Substitutions in an antibody Fv against an HTH marR-type protein

The target is an HTH marR-type domain-containing protein from Candidatus Pelagibacteraceae.

Target sequence: MSILLKSHASQKLKSKSNISEEFLPDKKKIDIKTFSSKVLTDLYKFSLSKNKLIRFFFSSRLHLILILEIVNAKNNENSFEYLCEKIDKQLGKRTTIQKILNDAIKIGLISKVPSKKDKRIKYFSATNEFTDAIETWILQKN

Starting heavy chain (HC) and light chain (LC), each numbered sequentially: VH: DVQLQESGPSLVKPSQTLSLTCSVTGDSVESKSWSWIRKFPGNRLEYMGYVFSNGKVGYNPSLKSRISITRDTSKNQYYLDLNSVTTEDTATYYCANLLLRYWGQGTLVTVSA VL: DIVLTQSPATLSVTPGNSVSLSCRASQSVSKFLHWYQQKSHESPRLLIKYAEQLESGIPSRFRGRGRGTRFRLSINSVETEDFGMYFCQQSNSLPLTFGGGTKLEIK

In silico complex, binder last:
């Protein structure tokens, strides 16, 4: 999990200039045991985080995917039906998605808000508490 | 809802240690990351330092030799200690979460003989 | 450390007119630039987060724009309660840093 967030930032630096290549870590020396150990360490840290929102976010791959789809929604029109349609059915059933969303609302990770375009339509949005927790965690890893 | 309240002396003599307490209510001090900020009389704001939820601290380089930030989970408080103060340390001191979404009310500390 | 440079240092305006404040970062902060208002004897109040997102409870006359190194805060039809200090602040990297501030005062 930490590797995924750091890898995105590292790739942006790598793509900018020849100077970026001079500052890159020696990634060509990473073997499978080193990679596996780092991922395992991150998984334990996140699963045991004292922040309940972070623990919930890392509960399963479906939790990760579903919550990231909500965070990445550009127009904030990601309704329950939209999420069910977008998520591959091999990853989770409709009832499982509903339960995860309800639990995420209960703990304050997301909220349900009316659409600006049509107030009868509700979509999910990440709360300030959750986005702040993630940003703090990203800053800590840097 | 999380609330933050600063407490401590309003007057400190030069060369002494300035010690402030931030009382946290509405959440555990261990569950979030916290910071100290100060505002000088000329309205300049300075981010003094922080403590992450895992206990790691970081300090503004201009203060590194003088500053300490600690926590007490049993009292649900975190602290600022600033050693060897001078009149230039006169400021309003604020506690806040690390990302500055929630601020205390601030406490004016005057450093004067 | 990322230096934030605000301009102008002071901005005099008649209520009802519109103003714009600038903040320039010494290096890219992406969208991690926030705007605070501070009135006398009060704690700073978050107005705009992530360059363009209006904080809950803040009047819609406040508008943020920008990305990277250049950012602006606009206030349409300034009201008497808007006078005070305005700070930009970056959260792209630690330590967090503030701009030097812009004082908005009555003309």

Every structure here, and every gain, loss or tie, is computed rather than measured.

What happens when the starting design receives LC p.Phe32Tyr in CDR-L1 and LC p.Leu94Phe in CDR-L3?

Result: The predicted effect is strongly negative. Originally, LC Phe32 grazes target Glu135 and LC Leu94 rests against target Leu139. The mutant cannot be placed reliably, so crowding by the larger side chains is only a guess. The starting design remains the running best.

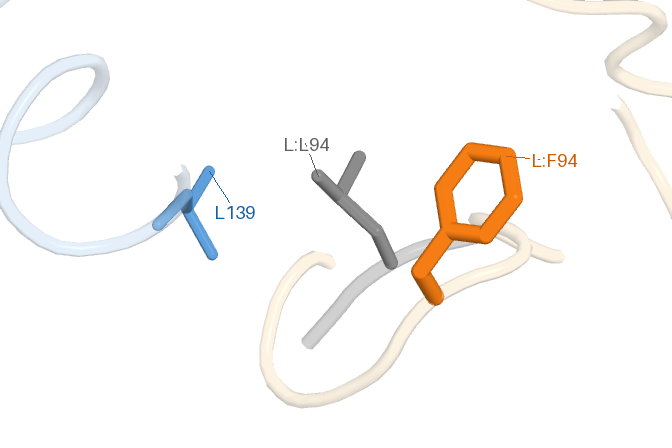
LC p.Leu94Phe near target Leu139, with the mutant laid onto the earlier pose, the old side chain gray, the new one orange and target residues blue. These views use one predicted model apiece and draw its polar contacts as dashes; the text follows the consensus of the predictions, so the two can differ.

How do HC p.Glu30Asn, HC p.Phe52Leu, LC p.Val29Ile and LC p.Asn92Tyr fare together?

Result: The mutant is a much poorer predicted binder and is dropped. HC Glu30 had formed a salt bridge with target Lys50, and HC Phe52 had covered target Thr136 and Gln140, while the LC positions made little or no contact. Losing a charge and a broad ring could matter, but no dependable pose confirms this.

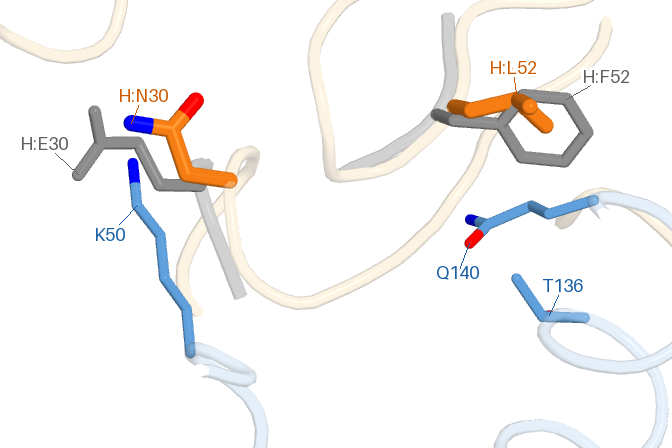
HC p.Phe52Leu and p.Glu30Asn with target Lys50, Thr136 and Gln140.

What is the effect of HC p.Leu98His with LC p.Lys49Thr, p.Glu55Tyr and p.Asn92Gln?

Result: The set is predicted to be advantageous and becomes the running best. In CDR-H3, His98 meets target Leu139 where leucine met Thr136. LC framework position 49 loses its hydrogen bond to target Asn128, but Tyr55 in CDR-L2 now lies against that residue, and LC Tyr50 gains a hydrogen bond to target Asp132. LC position 92 stays peripheral. Removing LC Glu55 may suit this acidic helix, though no substitution is isolated.

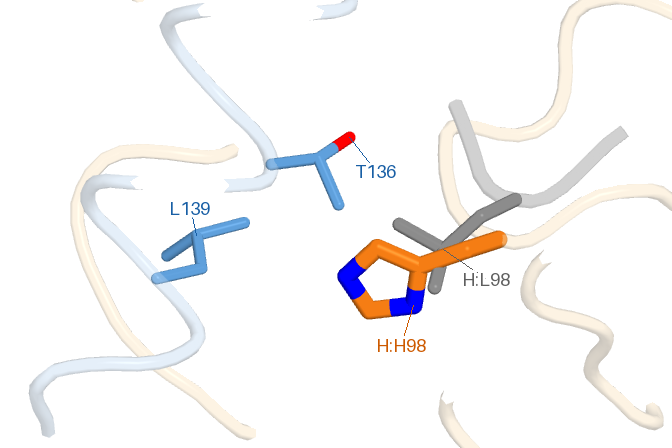
HC p.Leu98His with target Thr136 and Leu139.

What follows from HC p.Asn54Asp in CDR-H2 together with the reversion HC p.His98Leu?

Result: The predicted effect is positive, and both are carried forward. HC Asn54 only brushed target Lys45, whereas aspartate lies against it, forms a salt bridge and hydrogen-bonds to target Gln140. HC Leu98 returns to target Thr136, and the HC Ser31 backbone gains a hydrogen bond to target Asn51. Charge pairing is a plausible explanation, although the reversion may contribute.

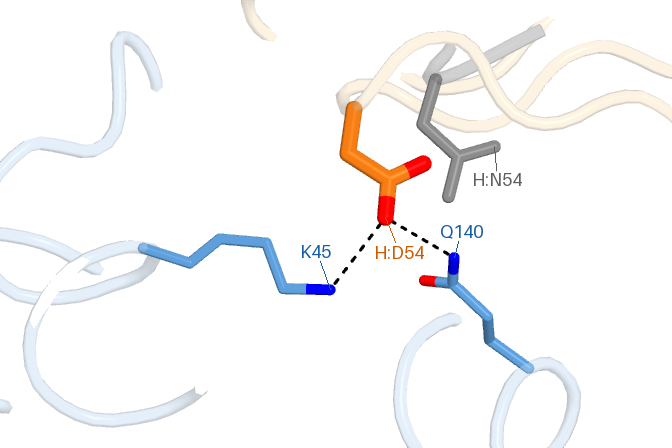
HC p.Asn54Asp with target Lys45 and Gln140.

How does the running best respond to HC p.Arg101His and LC p.Ser91Thr?

Result: The pair is predicted to be severely damaging and is discarded. In CDR-H3, histidine still touches target Asp132, but a hydrogen bond replaces arginine's salt bridge. LC position 91 remains marginal near target Leu139. Histidine is shorter and mostly neutral, so probably a weaker partner for aspartate.

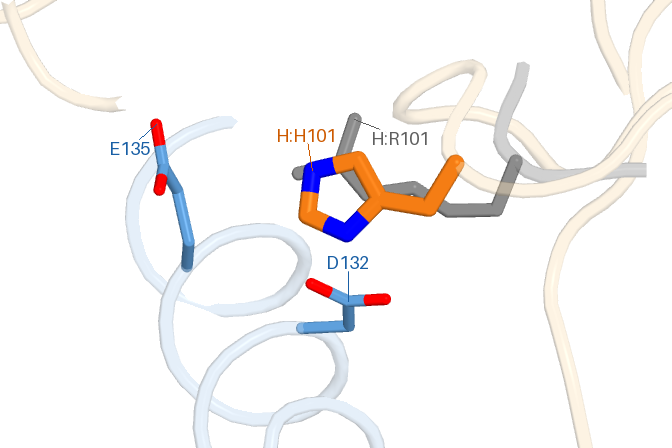
HC p.Arg101His with target Asp132 and Glu135.

What do LC p.Phe32Arg and p.Ser91Gly do?

Result: This mutant is a better predicted binder and takes over as the running best. LC Arg32 forms a salt bridge with target Glu135, which phenylalanine only skimmed. LC Gly91, like serine, hardly reaches target Leu139. The added positive charge probably suits the acidic helix, though glycine's share is unknown.

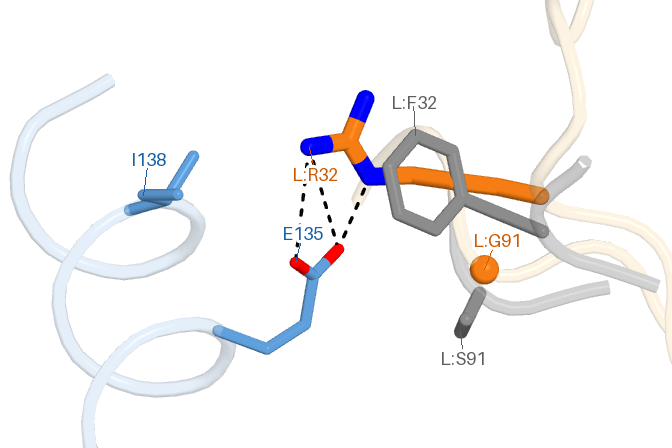
LC p.Phe32Arg and p.Ser91Gly with target Glu135 and Ile138.

What comes of HC p.Asp54Glu with LC p.Arg32Phe, p.Thr49Lys and p.Gln53Thr?

Result: The predicted effect is negative, so the running best stands. The longer HC Glu54 keeps its bonds to target Lys45 and Gln140 but fits less closely against the lysine. LC Phe32 gives up the salt bridge to target Glu135, LC Lys49 regains its hydrogen bond to target Asn128, and LC position 53 stays out of contact. New bonds from HC Arg101 and LC Tyr50 to Glu135 apparently do not compensate.

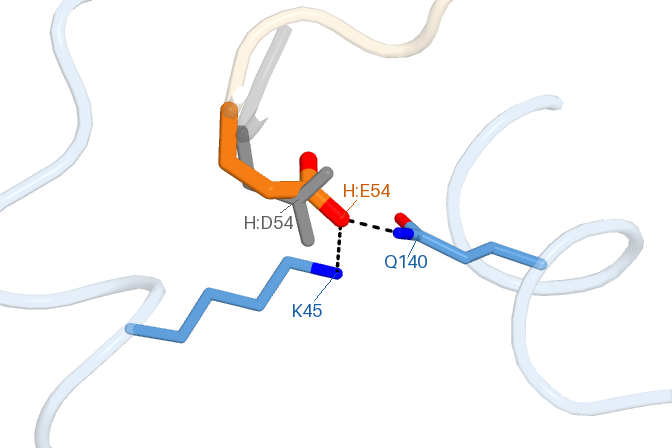
HC p.Asp54Glu with target Lys45 and Gln140.

How does CDR-H2 take HC p.Phe52Arg and p.Asp54Arg?

Result: The mutant is a far poorer predicted binder and is set aside. HC Arg52 hydrogen-bonds to the backbone of target Gln140 but leaves Thr136, while HC Arg54 loses the salt bridge to target Lys45 and the hydrogen bond to Gln140. Positive charge seems ill suited beside this lysine.

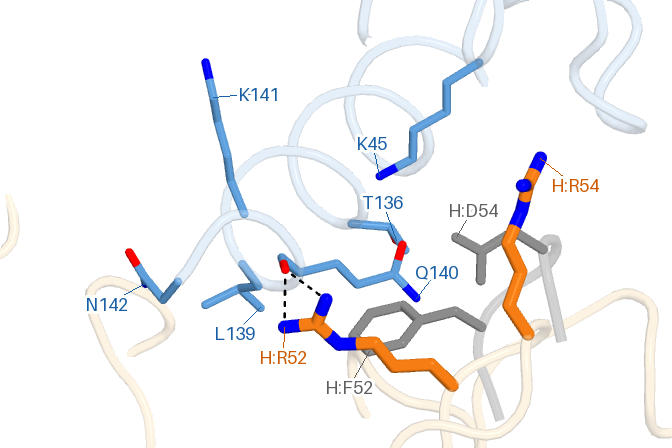
HC p.Phe52Arg and p.Asp54Arg with target Lys45, Thr136, Leu139 and Gln140.

What happens with HC p.Glu30Asp, p.Lys32Gly and p.Leu98Phe plus LC p.Arg32Phe?

Result: The combination is predicted to be highly damaging and is not kept. In CDR-H1, the shorter Asp30 no longer reaches target Lys50, and Gly32 loses the salt bridge to target Glu129. HC Phe98 spans target Thr136 and Leu139, while LC Phe32 trades its salt bridge for packing against target Glu135 and Ile138. The extra aromatic contact seems not to repay the lost charge pairs.

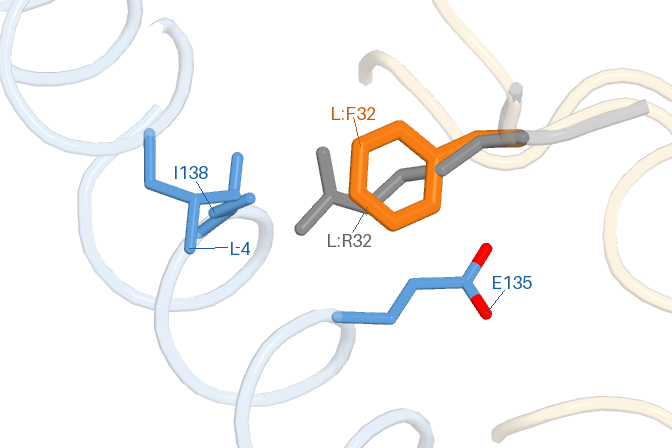
LC p.Arg32Phe with target Glu135 and Ile138, the old binder laid onto the new pose.

What is the effect of HC p.Arg101Lys with LC p.Gly91Ala?

Result: The predicted effect is sharply negative, and neither is retained. HC Lys101 preserves arginine's contact and salt bridge with target Asp132, and LC Ala91 is as marginal as glycine. These contacts do not explain the drop. Arginine's flat guanidinium group may matter, or LC position 91 may have little room.

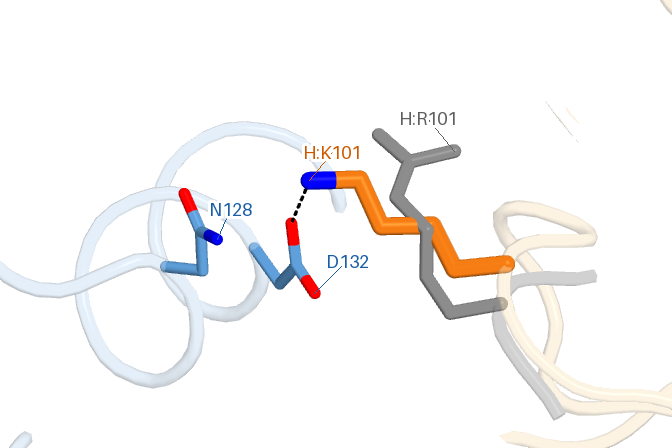
HC p.Arg101Lys with target Asn128 and Asp132.

How do HC p.Lys32Gly and LC p.Tyr50Phe perform?

Result: The mutant is a poorer predicted binder, leaving the running best unchanged. In CDR-L2, Phe50 keeps tyrosine's contact with target Glu135 and adds Thr131. HC Gly32 loses the salt bridge to target Glu129, and the neighboring HC Ser31 loses its backbone bond to target Asn51. The CDR-H1 losses look the likelier cause, although the missing hydroxyl could also count.

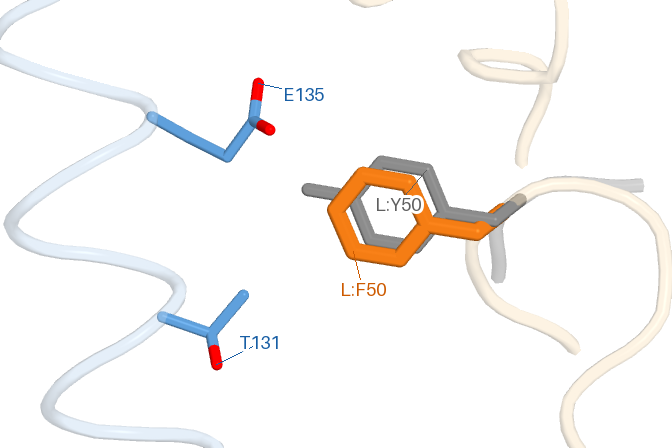
LC p.Tyr50Phe with target Thr131 and Glu135.

What follows from HC p.Ser31Lys, p.Lys32Arg and p.Leu99Phe with LC p.Leu94Gly?

Result: These are predicted to be very damaging and are dropped. Beforehand, HC Ser31 contacts target Lys50 and Asn51, HC Lys32 pairs with target Glu129, HC Leu99 leans on target Asp132, and LC Leu94 meets target Leu139. The mutant has no trustworthy pose, so repulsion from Lys50 or lost leucine packing remain conjectures.

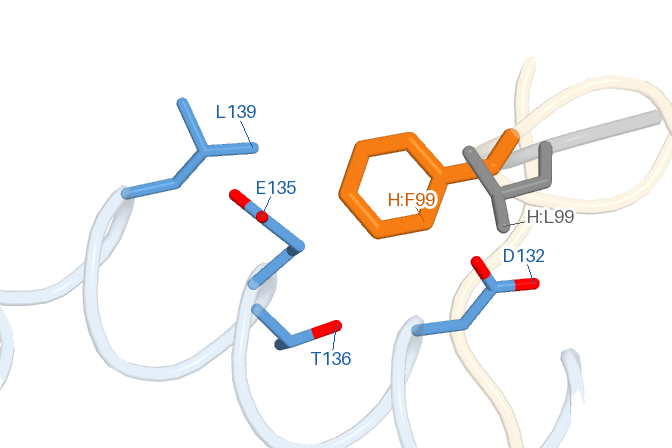
HC p.Leu99Phe with target Asp132, Glu135, Thr136 and Leu139.

What do LC p.Tyr55Lys and p.Ser93Asp do?

Result: They are predicted to be tolerated, with no clear gain, so the running best stays. LC Tyr55 by now only grazes target Asn128, and lysine makes no steady contact. LC Asp93, like serine, skims target Leu139, and also brushes Asn142. Both positions lie at the rim, which may explain their tolerance.

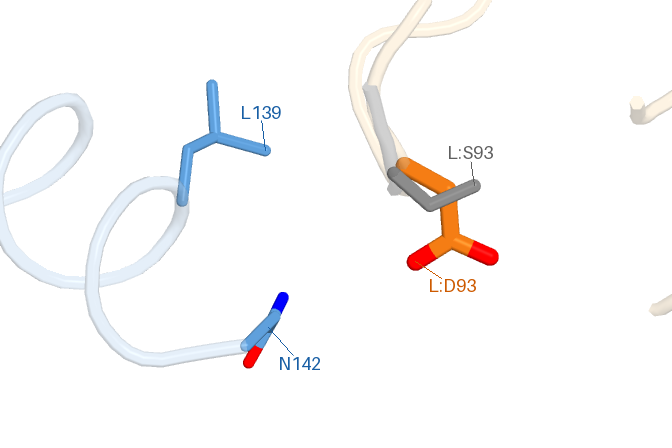
LC p.Ser93Asp with target Leu139 and Asn142.

How does the running best fare with HC p.Lys32Thr and p.Phe52Arg?

Result: The predicted effect is heavily negative, and the pair is rejected. HC Thr32 cannot keep the salt bridge to target Glu129. HC Arg52 still meets target Gln140 but leaves Thr136 and brings its charge near Lys45, while HC Asp54 loses its hydrogen bond to Gln140. Lost attraction and added repulsion probably combine.

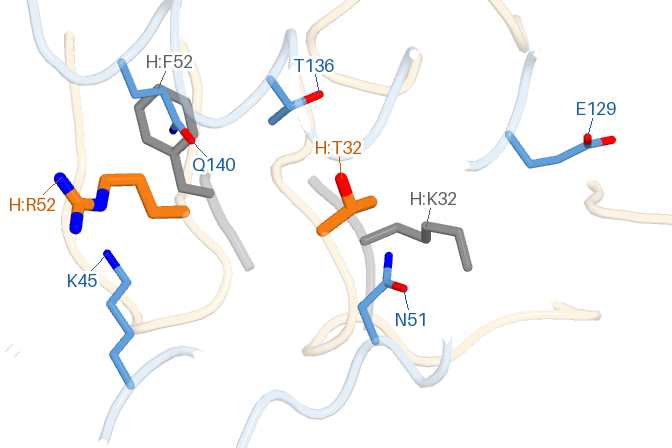
HC p.Phe52Arg and p.Lys32Thr with target Lys45, Glu129, Thr136 and Gln140.

What happens with HC p.Leu98Ile and LC p.Leu94Tyr?

Result: The mutant is a much poorer predicted binder and is not adopted. HC Leu98 had rested against target Thr136, and LC Leu94 against target Leu139. Isoleucine branches nearer the backbone and tyrosine is bulkier, so either might fit badly, but the pose is too uncertain to tell.

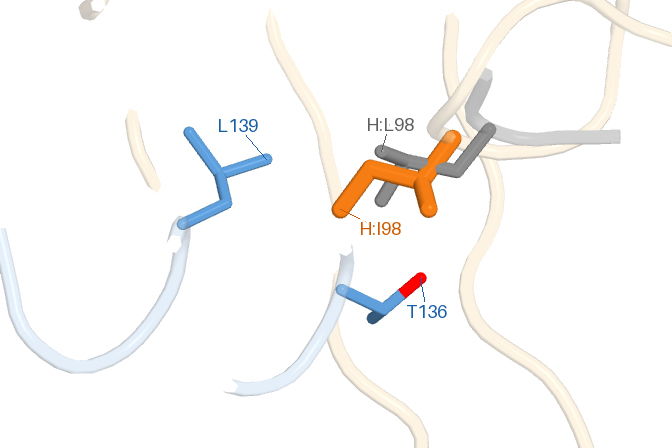
HC p.Leu98Ile with target Thr136 and Leu139.

The overall best carries HC p.Asn54Asp and LC p.Phe32Arg, p.Lys49Thr, p.Glu55Tyr, p.Ser91Gly and p.Asn92Gln. It is a far better predicted binder than the start, with a moderately confident interface.

Final sequences: VH: DVQLQESGPSLVKPSQTLSLTCSVTGDSVESKSWSWIRKFPGNRLEYMGYVFSDGKVGYNPSLKSRISITRDTSKNQYYLDLNSVTTEDTATYYCANLLLRYWGQGTLVTVSA VL: DIVLTQSPATLSVTPGNSVSLSCRASQSVSKRLHWYQQKSHESPRLLITYAEQLYSGIPSRFRGRGRGTRFRLSINSVETEDFGMYFCQQGQSLPLTFGGGTKLEIK

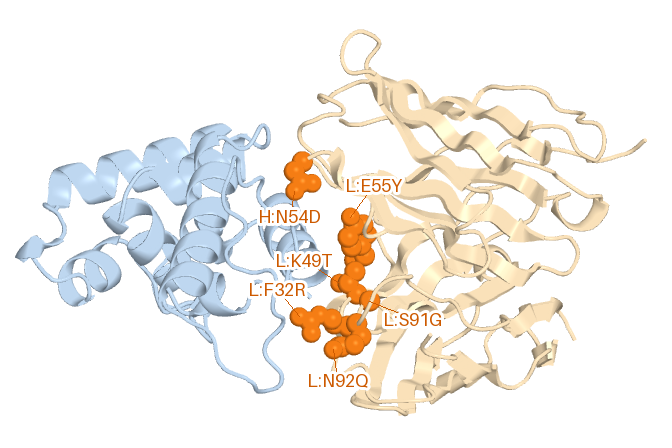
The final complex, with the target pale blue, the binder pale orange and side chains that differ from the start as orange spheres.

What does this target want from a binder? Since substitutions always came in groups, each preference is an inference. The predictions favor positive side chains along the target's acidic helix: HC Lys32 at Glu129, HC Arg101 at Asp132 and LC Arg32 at Glu135. Opposite the target's lysines they favor acids, with HC Asp54 at Lys45 and HC Glu30 near Lys50, beside a small HC Ser31.

They also favor nonpolar and aromatic cover of the helix: HC Phe52 over target Thr136 and Gln140, HC Leu98 at Thr136, HC Leu99 at Asp132, LC Tyr50 at Glu135 and LC Leu94 at Leu139. LC positions 55 and 93 appear more permissive. The predictions argue against positive charge near target Lys45, removing the helix's salt-bridge partners, and replacing LC Leu94 with an aromatic residue or glycine. Even swaps that keep the charge, such as lysine for HC Arg101, call for caution.